# Fitting a minibinder to a CopY family regulator

This site asks a binder to cover a partly nonpolar surface while accommodating charges of both signs. The target, a CopY family transcriptional regulator from Propioniciclava, presents a helix bearing Y39, T40, T41, M43 and T44, with R25, E36, D47 and R48 around it. Every structure and binding outcome here is computed, and none is measured.

Target sequence: MPILGDLEHAVMDVLWARKAPTPVRDVHDELAQHREIAYTTVMTVLDRLAKKGVVLRRLDGRAWLYEPARSRLDLYVATVEEALASLEPQERTQVLRTLLDGALAASTK

Starting binder, 67 residues: DEKEFYYPDLNLYDRLLARYANRFYRELAAARERRQGGPLSREQQDEIRQEAFERAKVYVDALMAAQ

Predicted complex (target, then binder):
């Protein structure tokens, strides 16, 4: 999965926090508390995320509801795997080891 | 009544989609208000926004395919 852009990440944070399928209106209302954003921009971002398979949508009556296709952890793992896909296996392992060592050093402080 | 702000995350397709969705919304909403003789409820607005968005997807897909 490609790295999420700023708006995509903001939308996903809303969806991951809600624990239930969510209509566009609710996503927009949550985001609008913290940023200026047009309703149609939210619709566009959700549509793009659905095309990427990052969210699922289903029609419930006359409203489309959205939910994450993957957990937050699973999406980040997939994103890192894709970013490293062109590296040789040894190089990929070294990058992952370096990241892990850095994270462990930070957490012991 | 969307402003055409630059959003770094949005490509040409996304910007066209938002633009035409807004145009279709204005047309459909005005027609609905005339037909019912009064302002739209929030639920009516959301329904019309969804219809406008789906129409805009069809239109922009066709426009981009003609490129």
């Amino acid at each position: 999965m490609p790295i999420l852009g700023d708006l995509e990440h903001a939308v996903m944070d809303v969806l991951w926090a809600r624990k239930a399928p969510t209509p566009v209106r609710d996503v927009h209302d949550e985001l609008a508390q913290h940023r200026e954003i047009a309703y149609t921009t939210v619709m566009t971002v959700l549509d793009r995320l659905a095309k990427k398979g990052v969210v699922l949508r289903r029609l419930d009556g006359r409203a489309w509801l959205y939910e994450p296709a993957r957990s937050r952890l699973d999406l980040y793992v997939a994103t890192v795997e894709e970013a490293l896909a062109s590296l040789e296996p040894q190089e990929r392992t070294q990058v992952l080891r370096t990241l892990l060592d850095g994270a462990l050093a930070a957490s012991t402080k | 009544d969307e402003k055409e702000f630059y959003y770094p995350d949005l490509n040409l397709y996304d910007r066209l989609l938002a633009r035409y969705a807004n145009r279709f919304y204005r047309e459909l909403a005005a027609a609905r208000e005339r037909r019912q003789g009064g302002p739209l409820s929030r639920e009516q607005q959301d329904e019309i926004r969804q219809e406008a968005f789906e129409r805009a997807k069809v239109y922009v897909d066709a426009l981009m395919a003609a490129q």

Each mutant is compared with the working design, the best so far. Edits are always in the binder, and residues of the target are marked as such.

## The N-terminal loop and the rim of the site

The predicted effect of K3S on target engagement is negligible. Neither lysine nor serine makes a steady contact from this spot in the binder's N-terminal loop, and the working design keeps K3.

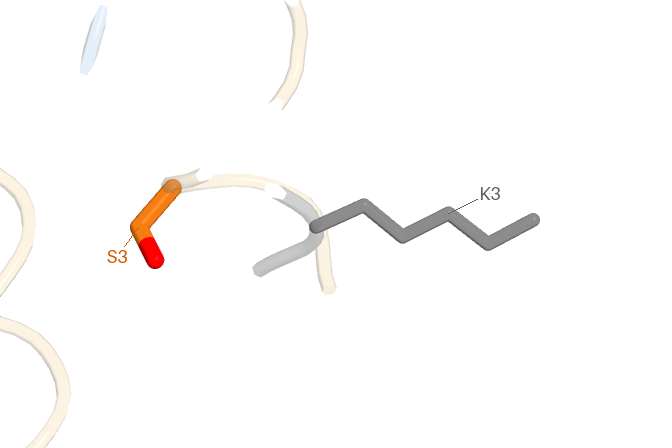
K3S, with the old binder laid onto the new pose and no target residue near enough to draw; close-ups show old side chains in gray, new ones in orange and target residues in blue. The close-ups each come from a single predicted structure, whose polar contacts are dashed; the description keeps to bonds found in a majority of the models.

With R42W introduced in helix 2, predicted affinity falls. The arginine rests against target R25 despite their like charges, and tryptophan also packs there. Elsewhere, binder N22 leaves target T40 and binder D9 loses its hydrogen bond to the backbone of target D6. The bulky ring may shift how the binder sits, so R42 stays.

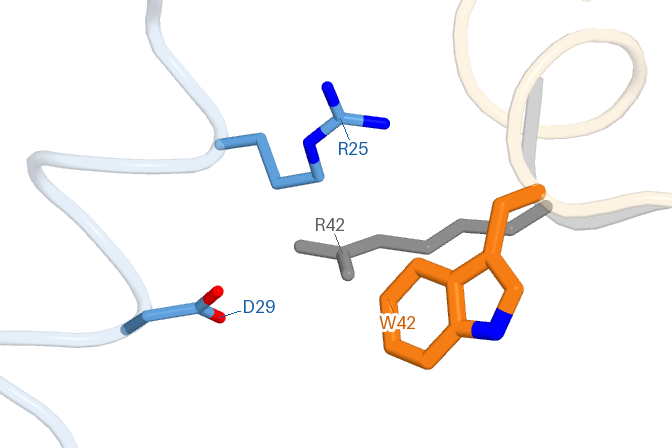
R42W beside target R25 and D29.

For the loop edit D9N, the prediction is that binding worsens. The aspartate packs on target G5, D6 and L7 and hydrogen-bonds to the backbone of the last two, while its own backbone bonds to target R48. Asparagine holds none of these. Exposed backbone NH groups at the start of a helix suit a carboxylate, which probably explains why a neutral amide cannot stand in. D9 is retained.

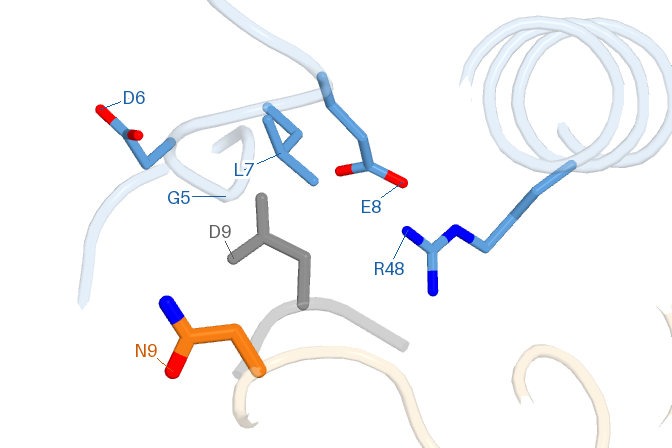
D9N with target G5, D6, L7, E8 and R48.

For the Y13D mutant, in helix 1, the modelled strength of binding persists. The tyrosine's hydrogen bond to target K51 goes, as does the bond from binder D9 to the backbone of target L7, and the aspartate finds no steady partner. The K51 contact looks dispensable, but without a gain the edit is set aside.

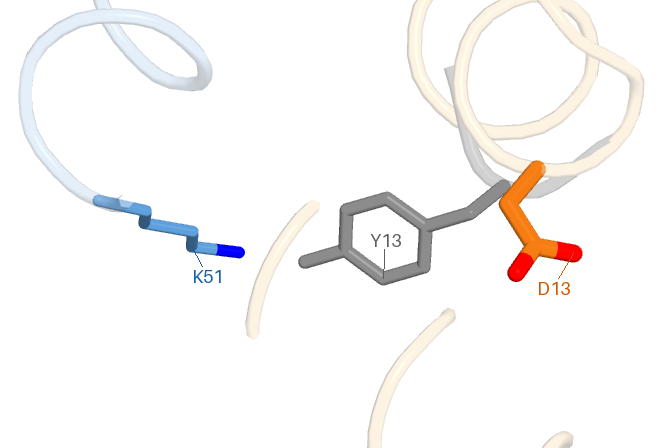
Y13D near target K51.

D46S, in helix 2, reduces predicted engagement. The aspartate packs on target R25 and forms a salt bridge with it, whereas the short, neutral serine only grazes target R25 and Y39. The lost charge pair is the likely cost, and D46 stays.

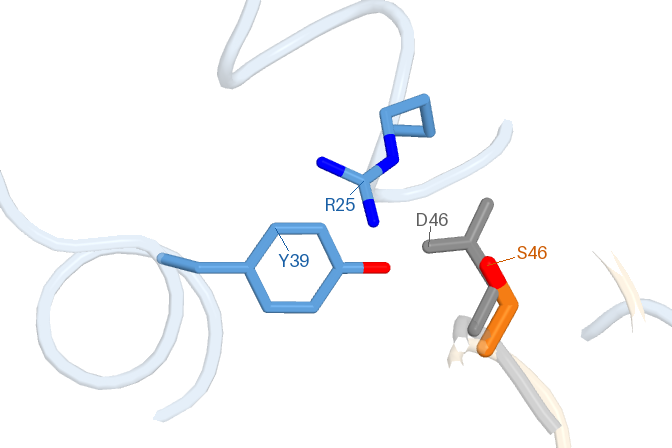
D46S with target R25 and Y39.

## Facing the target's E36–A38 loop

With E4R introduced, predicted affinity rises sharply. The glutamate has no steady contact, but the arginine lies along target E36, I37 and A38, and its backbone hydrogen-bonds to the A38 backbone and to T41. Binder Y7 gains target R35, and binder A18 meets target T40 and T41. Binder N22 loses its hold on target T40, and binder E54 its salt bridge to target R57. Removing a negative charge near target E36 may be what lets the two loops meet. E4R enters the working design.

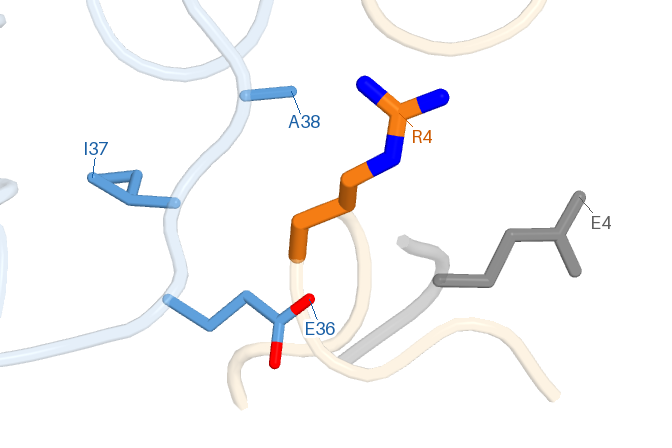
E4R with target E36, I37 and A38, the old binder laid onto the new pose.

When K3S is made again, now beside R4, the prediction is that binding worsens greatly. The lysine only brushes target E36, and serine touches nothing steadily. Binder R4, however, loses its packing on target E36 and I37 and its backbone bond to A38, while binder F5 moves onto E36. The lysine may help position the loop now that it is docked, so an edit that was harmless earlier need not remain so. K3 is kept.

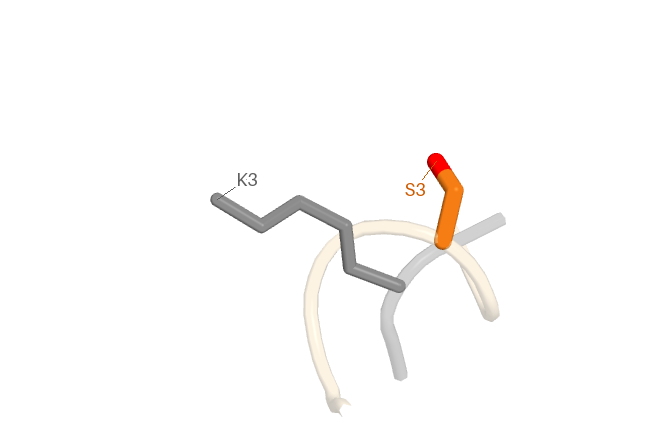
K3S, with the old binder laid onto the new pose and no target residue close enough to draw.

## Helix 2 against the target's Y39–D47 face

For the F53E mutant, the modelled strength of binding shrinks drastically. The phenylalanine covers target M43, T44 and D47, and with glutamate there is no reliable pose from which to read contacts. Putting a carboxylate against a methionine and beside an aspartate would plausibly both remove nonpolar packing and add repulsion. F53 stays.

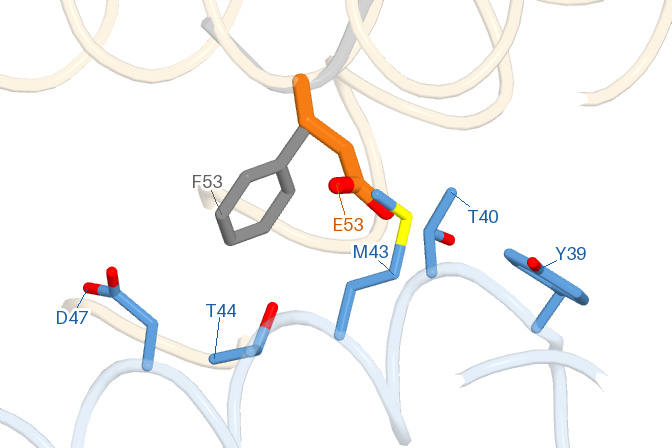
F53E laid onto the earlier design's pose, with target Y39, T40, M43, T44 and D47.

R49Y improves predicted engagement. The arginine packs only on target Y39, while the tyrosine spreads across Y39, T40 and M43. Binder D46 also gains a hydrogen bond to target Y39, though binder D9 now sits near the like charge of target E8. An aromatic ring seems the better cover for this largely nonpolar patch, and R49Y joins E4R in the working design.

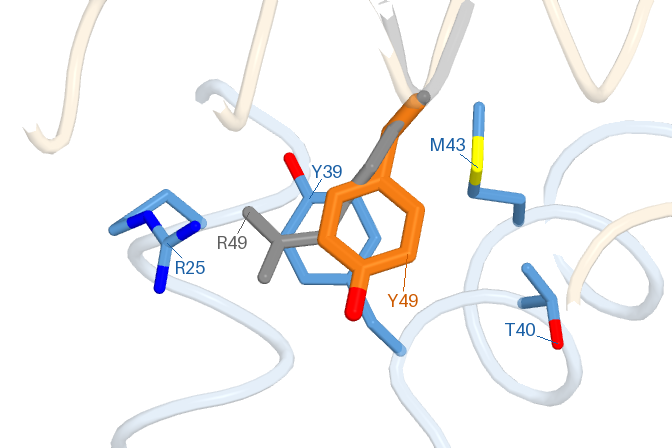
R49Y with target R25, Y39, T40 and M43.

With F53T introduced, predicted affinity falls steeply. Threonine scarcely reaches target M43 and gives up the ring's packing on T44 and D47, a loss that a new contact between binder L10 and target V45 does not offset. Since threonine is uncharged, the two substitutions together suggest that the large nonpolar surface itself matters. F53 is kept.

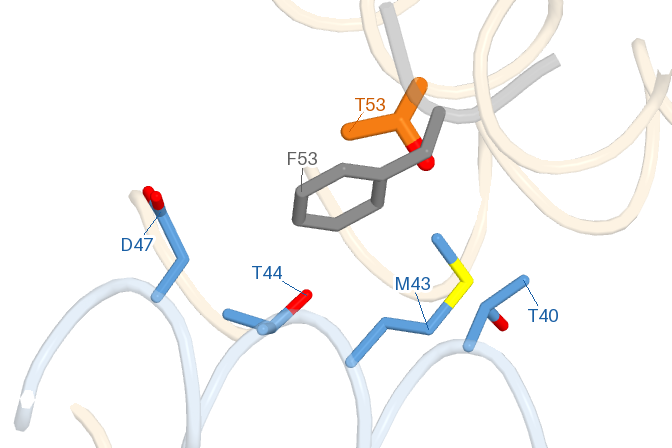
F53T with target T40, M43, T44 and D47.

## Charged side chains at the edges

For R4Q, the prediction is that binding holds. Glutamine reproduces the arginine's packing on target E36, I37 and A38 and both backbone hydrogen bonds. A positive charge therefore seems unnecessary here, although the working design keeps R4.

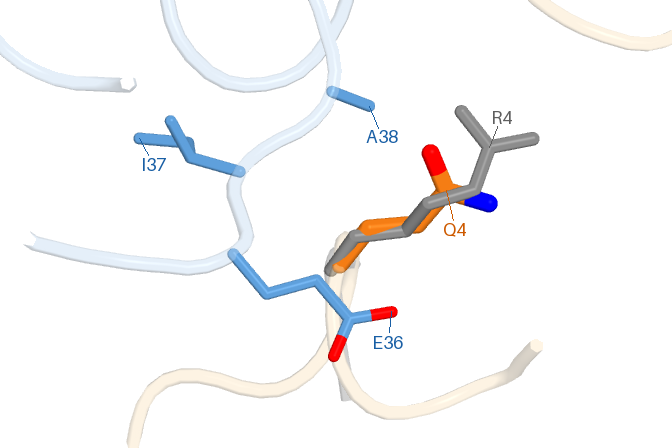
R4Q along target E36, I37 and A38.

For the R42E mutant, the modelled strength of binding is about the same. Glutamate still packs on target R25 and removes the like-charge pairing, but forms no salt bridge. With either charge accepted, tryptophan's earlier penalty more likely reflects its shape. The edit is not adopted.

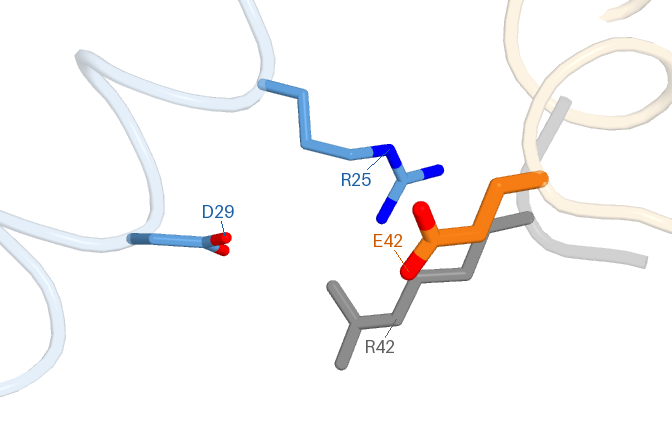
R42E beside target R25 and D29.

E47K, in helix 2, leaves predicted engagement comparable to that of the working design. The glutamate's salt bridge to target R62 disappears, and lysine makes no steady contact. An ion pair with a loop residue may be worth little if water competes for both partners. E47 remains.

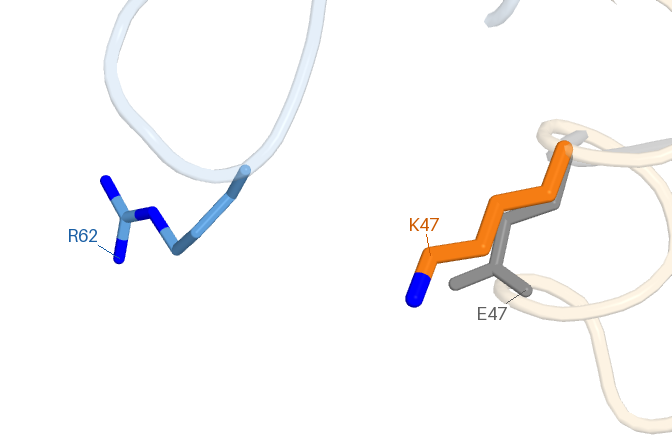
E47K near target R62.

## Helix 1 and the loop around target T40 and T41

With A18S introduced in helix 1, predicted affinity holds steady. The alanine packs on target T41 and hydrogen-bonds to T40 through its backbone. Serine keeps both contacts and adds hydrogen bonds to both threonines, while binder Y7 loses target R35. The new bonds may merely repay the cost of stripping water from the hydroxyl, and A18 stays.

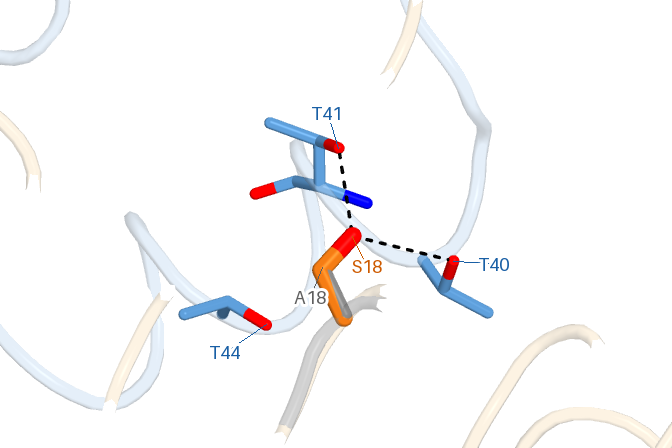
A18S with target T40, T41 and T44.

For N22P, the prediction is that binding worsens severely. The asparagine makes only glancing contact with target T40, and proline packs against it. But binder R4 loses target I37 and A38, forming a salt bridge to E36 instead, and binder F5 shifts onto target E36 and I37. Proline lacks the backbone NH that a helix needs, so it may distort helix 1 and displace the loop. N22 is retained.

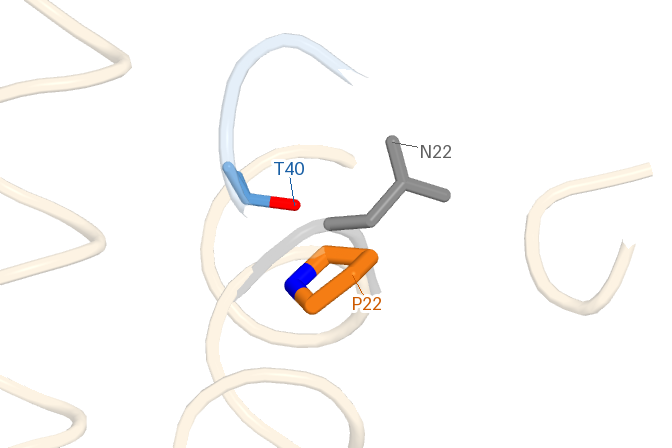
N22P against target T40.

For the R4Y mutant, the modelled strength of binding persists. Tyrosine keeps the packing on target E36 and the backbone bond to T41 but loses I37 and A38, and binder Y7 leaves target R35 and I37. Losing the A38 bond thus cannot by itself explain the large drops with K3S and N22P, which the contacts only partly account for. R4 stays.

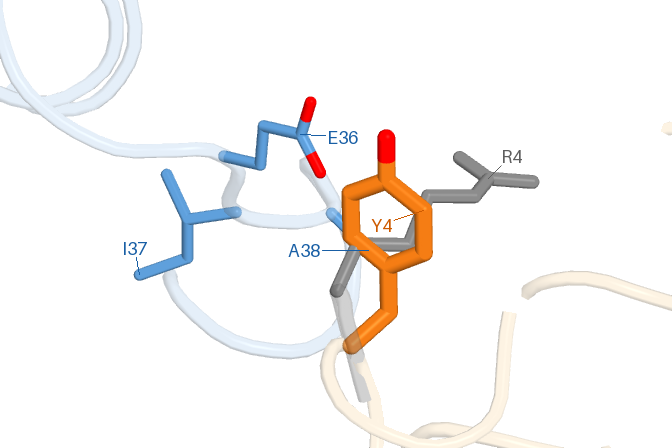
R4Y with target E36, I37 and A38.

## What the target asks of a binder

The best design carries E4R and R49Y. It has a confidently modelled interface and is predicted to bind far better than the starting binder.

Final binder: DEKRFYYPDLNLYDRLLARYANRFYRELAAARERRQGGPLSREQQDEIYQEAFERAKVYVDALMAAQ

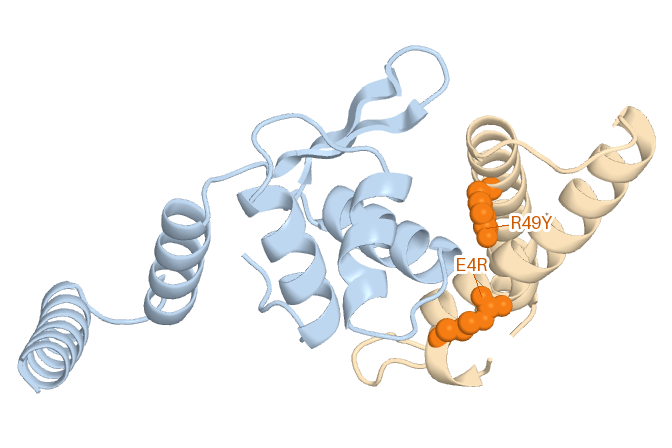
The final complex, with the target pale blue, the binder pale orange and the side chains changed from the start as orange spheres.

The predictions favor aromatic rings on binder helix 2, with F53 over target M43, T44 and D47, and Y49 over target Y39, T40 and M43. They also favor two carboxylates, binder D9 at the backbone of target D6 and L7, and binder D46 against target R25. Binder D14 and K57 form salt bridges to target R48 and D47, but neither is tested by an edit.

At binder position 4, arginine, glutamine and tyrosine serve about equally beside target E36, and K3 is preferred to serine once that loop is docked. Positions 13, 18 and 47 tolerate the edits tried, and position 42 takes either charge. The predictions argue against glutamate at 4, a small or acidic residue at 53, neutral replacements at 9 or 46, tryptophan at 42 and proline at 22.